The target is a DUF427 domain-containing protein from Acuticoccus.

Target sequence: MPNPAPGFRARPDHKVLVDSGPDAVTVRYGDAIVAASTAGLVVREDGYPARAYVPRDDVDVQLIPSEHTTYCPFKGRTVYFHVTVAGTRLADAAWSYPEPYDEMERIAGHVAFDDRFEIAIG

Starting nanobody sequence: ELQLVESGGGLVQAGGSLTVSCAASGFTFSRVSMGWSRQAPGKERELVAYIFSEGKAIYEDTVKGRFTISRDNAKNTLYLQMNSLKPEDTAMYYCARIAAGPDDFSYWGQGTQVTVSG

Predicted starting complex, target first:
């Protein structure tokens, strides 16, 4: 059934756009490839930097569930992962929205990475 | 240094009311969203109320109509007025500074216990 984001009632002018990436999205940590996808998404949201989201199946490293969670009134509950790259553990370095609100349903099943990673589109 | 100190918890009868408060310091309180989370034994922490910097509020469905979140930006204080309390509301209640974005992190204090006896 419908699951609309409650944030838009409080801030109806808030803009969130979900775009398909034009070609490829590659996520790196140093020389290590963390994720590579031709099905990535770019989320552009008021007040936040643009963020690439890649399908979970295109992540090539271990994601360890974290107990850390946050909340976005436009996207839903945010869950975090520790990222292991070549034996190095990066705490809470990736996140997803397992049950996003209707307006953001396209990012279901996708993972985003924080600024410790180098993210290339194209 | 960021600090969030909750107070006002206690034991209350079902159907009763309680207000918890949170003193905030170490950041520009008036520019951030705030919230109240709760965690009952054996359960995940859940956000029950969220308030934008300008005072507009969002509530979890199970507390909507019973709980009121408010903020006093001049005193750097966050409040949660809880009415019509149920035993299911029994939990540790945490004041939270809500992340500015998904790659920012929320912070919360040590909590204040609310126990609702039925």
């Amino acid at each position: 059934m419908p699951n609309p984001a409650p944030g838009f009632r409080a801030r109806p002018d808030h803009k969130v756009l979900v775009d398909s990436g034009p070609d490829a999205v590659t996520v790196r940590y140093g020389d290590a490839i963390v994720a590579a996808s031709t099905a990535g998404l770019v989320v552009r949201e008021d007040g936040y930097p643009a963020r690439a989201y890649v399908p979970r199946d295109d992540v090539d490293v271990q994601l360890i569930p974290s107990e850390h969670t946050t909340y976005c009134p436009f996207k839903g509950r945010t869950v975090y992962f520790h990222v292991t790259v070549a034996g190095t553990r990066l705490a809470d370095a990736a996140w997803s929205y397992p049950e996003p609100y209707d307006e953001m349903e396209r990012i279901a099943g996708h993972v985003a990475f924080d600024d410790r990673f180098e993210i290339a589109i194209g | 240094e960021l600090q969030l100190v909750e107070s006002g918890g206690g034991l209350v009868q079902a159907g009763g009311s309680l207000t918890v408060s949170c003193a905030a310091s170490g950041f520009t309180f008036s520019r951030v969203s705030m919230g109240w989370s709760r965690q009952a034994p054996g359960k995940e922490r859940e956000l029950v109320a969220y308030i934008f910097s300008e005072g507009k509020a969002i509530y979890e469905d199970t507390v909507k109509g019973r709980f009121t979140i408010s903020r006093d930006n001049a005193k750097n204080t966050l409040y949660l007025q809880m009415n019509s309390l149920k035993p299911e509301d029994t939990a540790m209640y945490y004041c939270a500074r809500i992340a500015a974005g998904p790659d920012d992190f929320s912070y919360w204090g040590q909590g204040t216990q609310v126990t609702v006896s039925g």

All structures and binding effects described here are computed, and none is measured.

## Step 1: p.Phe105Arg

Does p.Phe105Arg, in the binder's CDR3 loop, leave affinity unchanged? No, predicted affinity rises sharply. The phenylalanine has no lasting contact with the target, whereas arginine lies against target His68 and forms a salt bridge with target Asp92. A long side chain with a positive tip seems to suit a ring beside an acid. This variant becomes the running best.

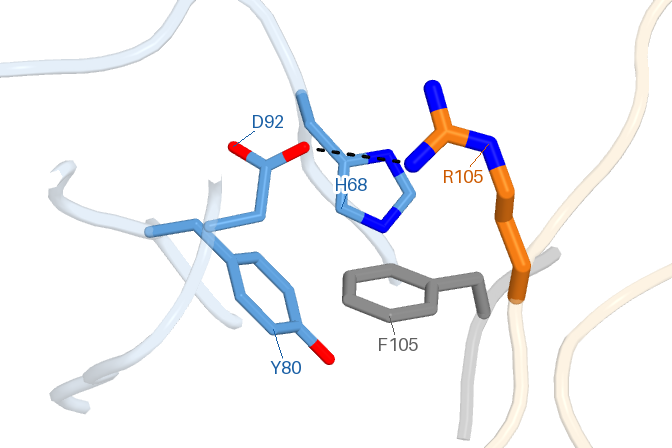
The p.Phe105Arg swap, with the old side chain in gray, the new one in orange, and target His68, Tyr80 and Asp92 in blue. The close-ups each come from a single predicted structure, whose polar contacts are dashed; the discussion ignores those that don't recur across predictions.

## Step 2: p.Ala99Ser

Would p.Ala99Ser, also in CDR3, make the binder better? Probably not; it looks much worse than the running best. Alanine rests against target Thr70, while serine gives that up and only grazes target Tyr71. Binder Ala100 gains contact with target Tyr48, but the added hydroxyl may sit poorly where a plain methyl group fits.

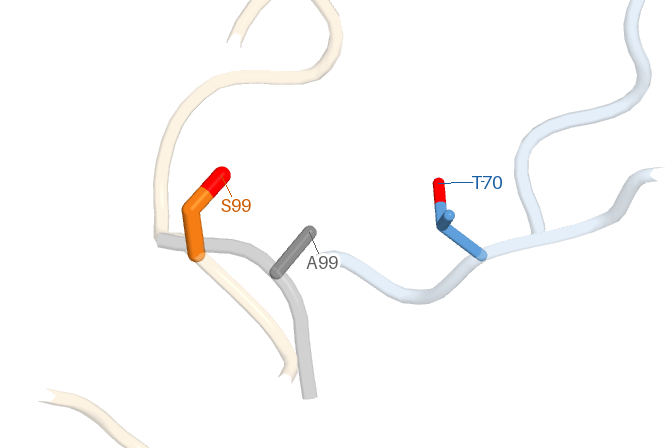
The p.Ala99Ser swap beside target Thr70.

## Step 3: p.Phe52Tyr

Would you keep the CDR2 variant p.Phe52Tyr or drop it? Drop it; predicted binding suffers badly. Phenylalanine nestles among target Ala10, Arg11 and Pro73. The tyrosine variant cannot be placed reliably on the target, so the idea that this niche has no room for a hydroxyl remains an inference.

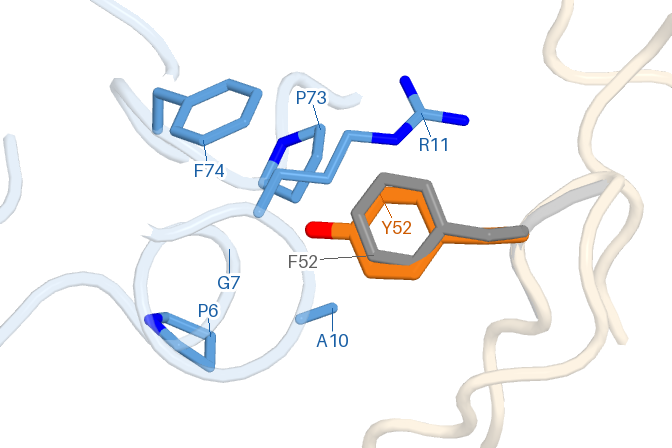
The p.Phe52Tyr variant laid onto the earlier design's pose, near target Ala10, Arg11, Pro73 and Phe74.

## Step 4: p.Arg105Ser

Does p.Arg105Ser in CDR3 leave the binder's affinity intact? No, computed affinity drops steeply. Serine, short and uncharged, keeps neither the contact with target His68 nor the salt bridge to target Asp92. Next door, binder Ser106 also loses its hydrogen bond to target Thr70.

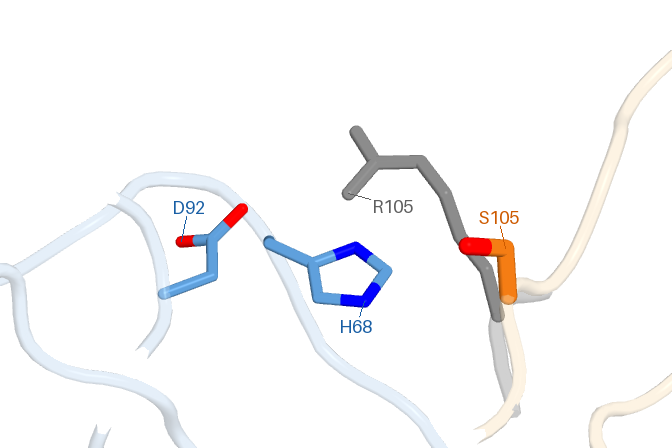
The p.Arg105Ser swap with target His68 and Asp92.

## Step 5: p.Ala99Leu

Would p.Ala99Leu improve the binder? Probably not; it looks far worse. Like serine, leucine trades this CDR3 position's contact with target Thr70 for a faint one with target Tyr71. The backbone hydrogen bond from binder Ala100 to target Tyr48 disappears, as does the bridge from binder Arg105 to target Asp92. With polar and hydrophobic replacements both faring badly, alanine's small size is probably what counts.

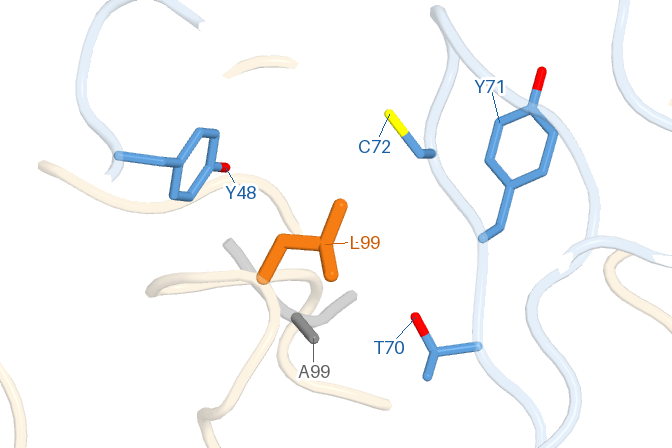
The p.Ala99Leu swap among target Tyr48, Thr70, Tyr71 and Cys72.

## Step 6: p.Ser53Leu and p.Glu54Asp

Would you keep a variant with both p.Ser53Leu and p.Glu54Asp in CDR2? Drop it; modelled binding is much poorer. In the running best, binder Ser53 brushes target Arg11 and binder Glu54 forms a salt bridge with it. The variant yields no trustworthy arrangement. Aspartate may be too short for the bridge, or leucine too bulky, but this step cannot separate the two.

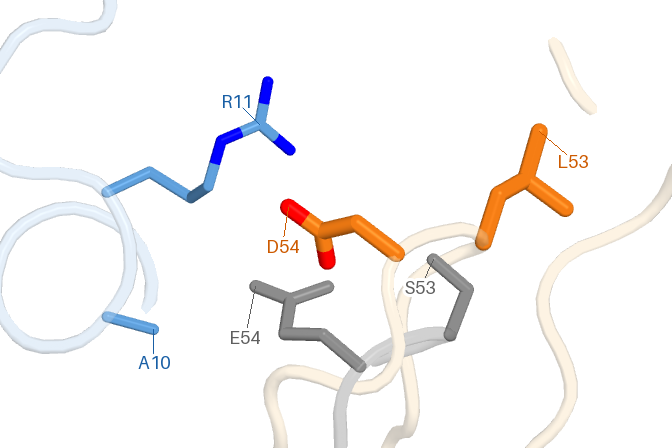
The p.Ser53Leu and p.Glu54Asp swaps near target Ala10 and Arg11.

## Step 7: p.Arg105Ala

Does affinity survive p.Arg105Ala in CDR3? No, it is predicted to fall a long way. Alanine loses hold of target His68 and Asp92, and the hydrogen bond from binder Ser106 to target Thr70 goes again. Binder Trp108, in the framework, now meets target His68, but that apparently cannot replace arginine's reach and charge.

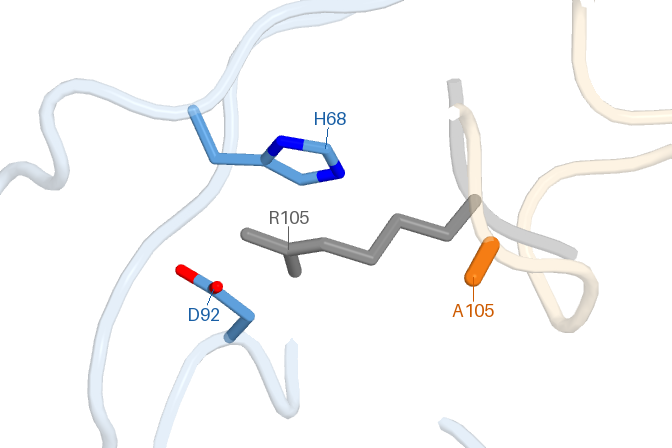
The p.Arg105Ala swap with target His68 and Asp92.

## Step 8: p.Lys56Ala and p.Ser106Asp

Would p.Lys56Ala in CDR2, together with p.Ser106Asp in CDR3, make the binder better? Probably not; it looks about the same, so the running best stands. Lysine's contact with target Ala10 fades to a light touch with alanine. Serine's hydrogen bond to target Thr70 gives way to an aspartate that skims target Thr69 and Thr70. Either these contacts matter little, or the swaps offset each other.

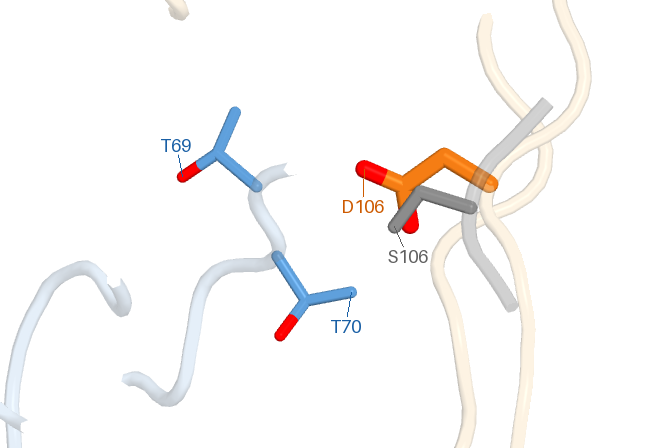
The p.Ser106Asp swap beside target Thr69 and Thr70.

## Step 9: p.Ile98Met

Would you keep the CDR3 variant p.Ile98Met or drop it? Keep it; predicted binding improves, making it the running best. Isoleucine lightly touches target Thr70 and Tyr71, methionine just reaches the latter, and binder Ser106 loses its hydrogen bond to target Thr70. These contacts do not explain the gain, though an unbranched, flexible side chain may settle more easily here.

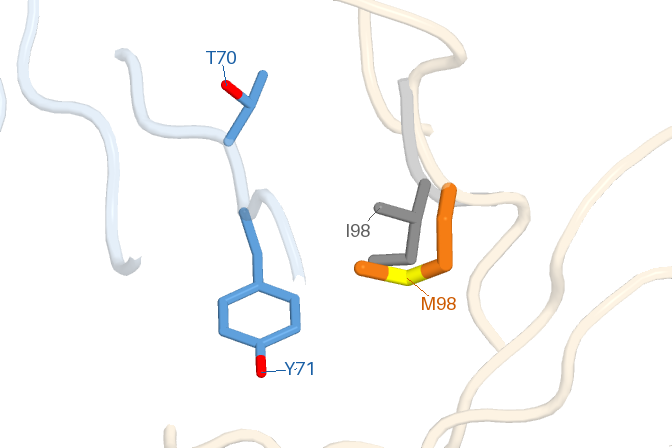
The p.Ile98Met swap near target Thr70 and Tyr71.

## Step 10: p.Pro102Tyr

Does p.Pro102Tyr in CDR3 leave affinity intact? No, expected affinity drops. Proline lies against target Trp95, and its backbone hydrogen-bonds to target Tyr80. Tyrosine instead hydrogen-bonds to target Glu45 and Lys75 and leans on target Tyr48. The binder shifts, parting its Ala99 from target Thr70 and its Arg105 from target His68, and breaking its Ala100 backbone bond to target Tyr48. Proline's rigid ring may hold the loop in a shape that serves these neighbours.

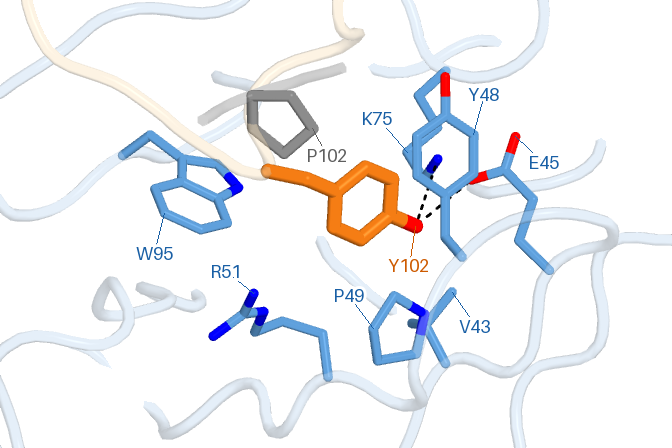
The p.Pro102Tyr swap among target Glu45, Tyr48, Lys75 and Trp95.

## Step 11: p.Ser106Glu

Would p.Ser106Glu in CDR3 make the binder better? Probably, yes, and it becomes the running best. Serine by now hardly meets target Thr70. Glutamate lies along that residue, hydrogen-bonds to the backbone of target Tyr71 and forms a salt bridge with target Arg77. The aspartate of step 8 carries the same charge without making these bonds, which suggests that length matters, although that variant differs elsewhere too.

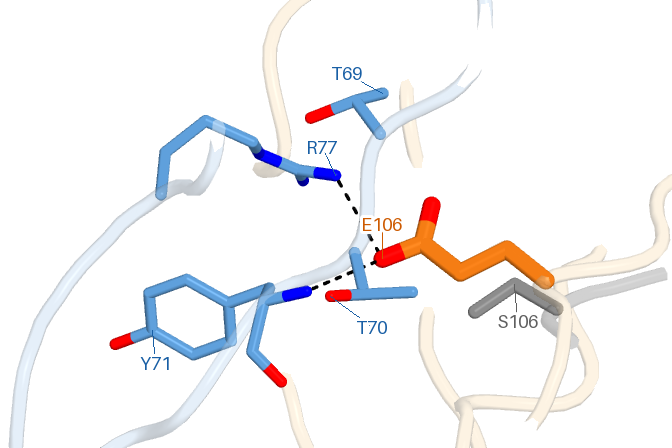
The p.Ser106Glu swap with target Thr69, Thr70, Tyr71 and Arg77.

## Step 12: p.Glu54Gln and p.Arg105Tyr

Would you keep or drop p.Glu54Gln in CDR2 combined with p.Arg105Tyr in CDR3? Drop the pair; computed binding suffers greatly. Glutamine only grazes target Arg11, where glutamate forms a salt bridge. Tyrosine still contacts target His68 and Asp92, but offers the acid a hydrogen bond in place of a charge. Binder Glu106 also loses its bridge to target Arg77. Lost charge pairing is a likely cause, though neither swap can be singled out.

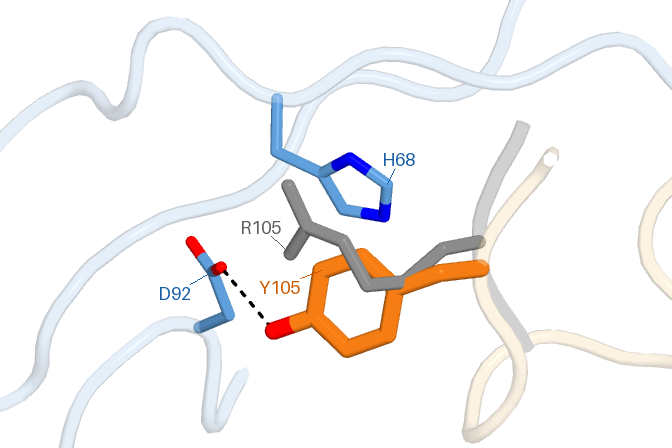
The p.Arg105Tyr swap with target His68 and Asp92.

## Step 13: p.Ala100Asp and p.Asp103Thr

Do the CDR3 swaps p.Ala100Asp and p.Asp103Thr leave affinity where it is? No, predicted affinity increases, and both join the running best. Alanine bonds to target Tyr48 through its backbone, while the new aspartate both hydrogen-bonds to that tyrosine and rests against it. Binder Thr103 gives up a salt bridge with target Arg51, but contacts target Trp95 and removes a negative charge from beside target Asp115. The benefit could come from either swap or both.

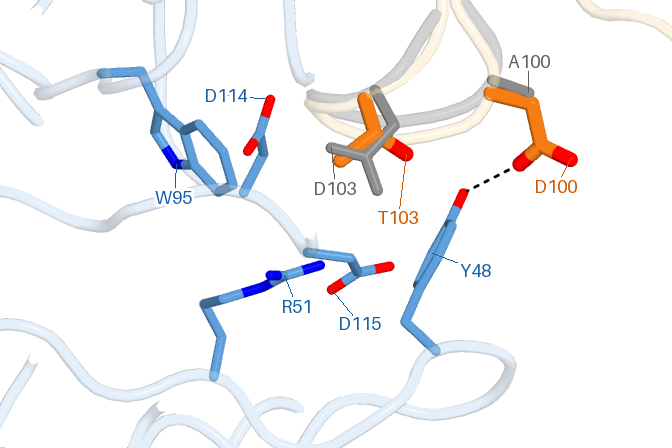
The p.Ala100Asp and p.Asp103Thr swaps among target Tyr48, Arg51, Trp95 and Asp115.

## Step 14: p.Phe52Glu and p.Lys56Phe

Would p.Phe52Glu with p.Lys56Phe, both in CDR2, improve the binder? Probably not; it looks much worse. The ring of binder Phe52 touches target Ala10, Arg11, Pro73 and Phe74. Glutamate there keeps only target Arg11, forming a salt bridge as binder Glu54 loses its own. Binder Phe56 meets target Arg9 and Ala10 but lacks lysine's hydrogen bond to the latter's backbone, and binder Met98 comes off target Tyr71. Emptying the ring's niche is plausibly costly, but the swaps are not tested apart.

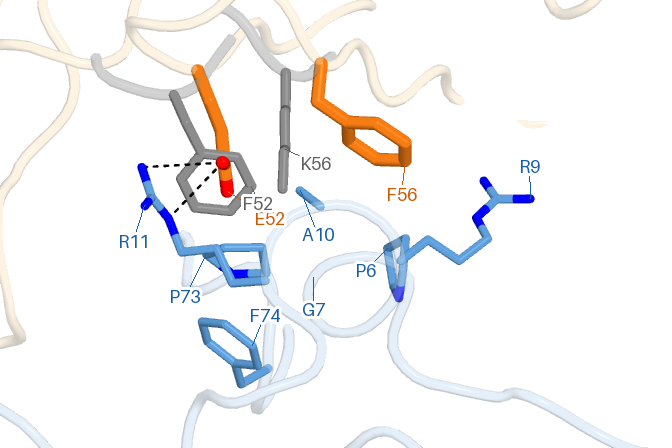
The p.Phe52Glu and p.Lys56Phe swaps near target Arg9, Ala10, Arg11, Pro73 and Phe74.

## Step 15: p.Ser53Leu and p.Lys56Trp

Would you keep the CDR2 variant carrying p.Ser53Leu and p.Lys56Trp? Drop it; predicted binding is far weaker. Leucine loses serine's slight contact with target Arg11. Tryptophan stays against target Ala10 without lysine's hydrogen bond to its backbone. Both variants containing binder Leu53 fare badly, which casts suspicion on it, but each includes another swap.

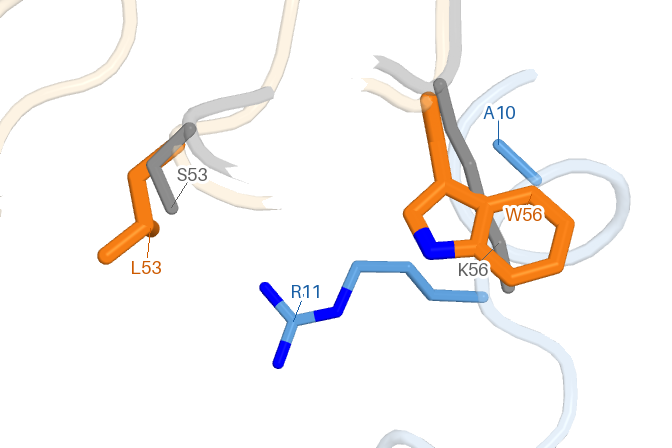
The p.Ser53Leu and p.Lys56Trp swaps beside target Ala10 and Arg11.

## Step 16: p.Glu54Arg

Does p.Glu54Arg in CDR2 preserve affinity? No, modelled affinity drops. Glutamate pairs with target Arg11, whereas arginine shares that residue's charge and finds no stable partner. Binder Ile58 gains contact with target Ala10, and binder Lys64 no longer sits near the similarly charged target Arg9, but the lost salt bridge seems to outweigh both.

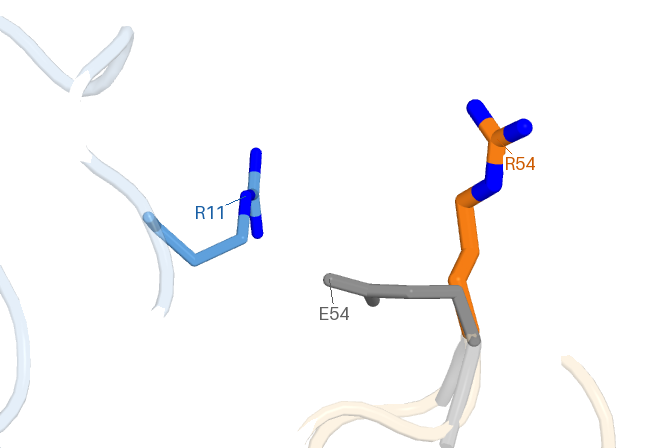
The p.Glu54Arg swap with target Arg11.

## Step 17: p.Ile58Tyr

Would p.Ile58Tyr in CDR2 make the binder better? Probably not; it looks far worse. Isoleucine makes a nonpolar contact with target Pro6. With tyrosine, the binder's placement is too uncertain for contacts to be read, so crowding by the larger ring is only a possible explanation.

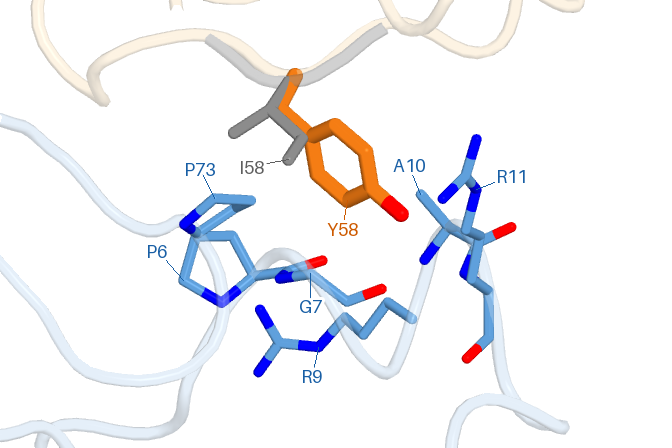
The p.Ile58Tyr variant laid onto the earlier design's pose, near target Pro6, Ala10 and Pro73.

## What this target wants

The best design of the series is that of step 13. It carries p.Ile98Met, p.Ala100Asp, p.Asp103Thr, p.Phe105Arg and p.Ser106Glu, and is predicted to bind far better than the start, with a confidently modelled interface.

Final sequence: ELQLVESGGGLVQAGGSLTVSCAASGFTFSRVSMGWSRQAPGKERELVAYIFSEGKAIYEDTVKGRFTISRDNAKNTLYLQMNSLKPEDTAMYYCARMADGPTDREYWGQGTQVTVSG

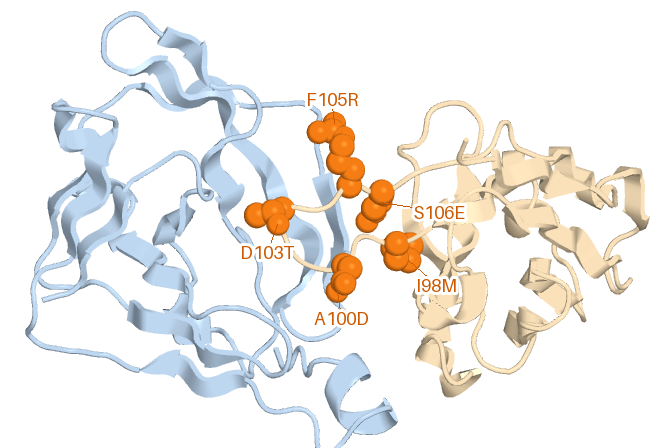
The whole final complex, with the target in pale blue, the binder in pale orange and side chains that differ from the start as orange spheres.

In the binder's CDR3, the predictions favor long, charged side chains at positions 105 and 106. Arginine at 105 reaches target His68 and Asp92. Glutamate at 106 engages target Thr70 and the backbone of target Tyr71, although its bridge to target Arg77 is absent from the final model. They also favor flexible methionine at 98 against target Tyr71, small alanine at 99 against target Thr70, and proline at 102 by target Tyr80 and Trp95. Binder Asp100 and Thr103 are supported as a pair, meeting target Tyr48 and Trp95.

In CDR2, they favor phenylalanine at 52 among target Ala10, Arg11, Pro73 and Phe74, glutamate at 54 facing target Arg11, and isoleucine at 58 on target Pro6. Binder Leu47 and Tyr50 also contact target Tyr71, but are never varied.

The predictions argue against enlarging binder residues 58, 99 or 102, shortening 105, or reversing the charge at 54, and less certainly against leucine at 53. Even one added hydroxyl, at binder position 52 or 99, carries a large predicted cost.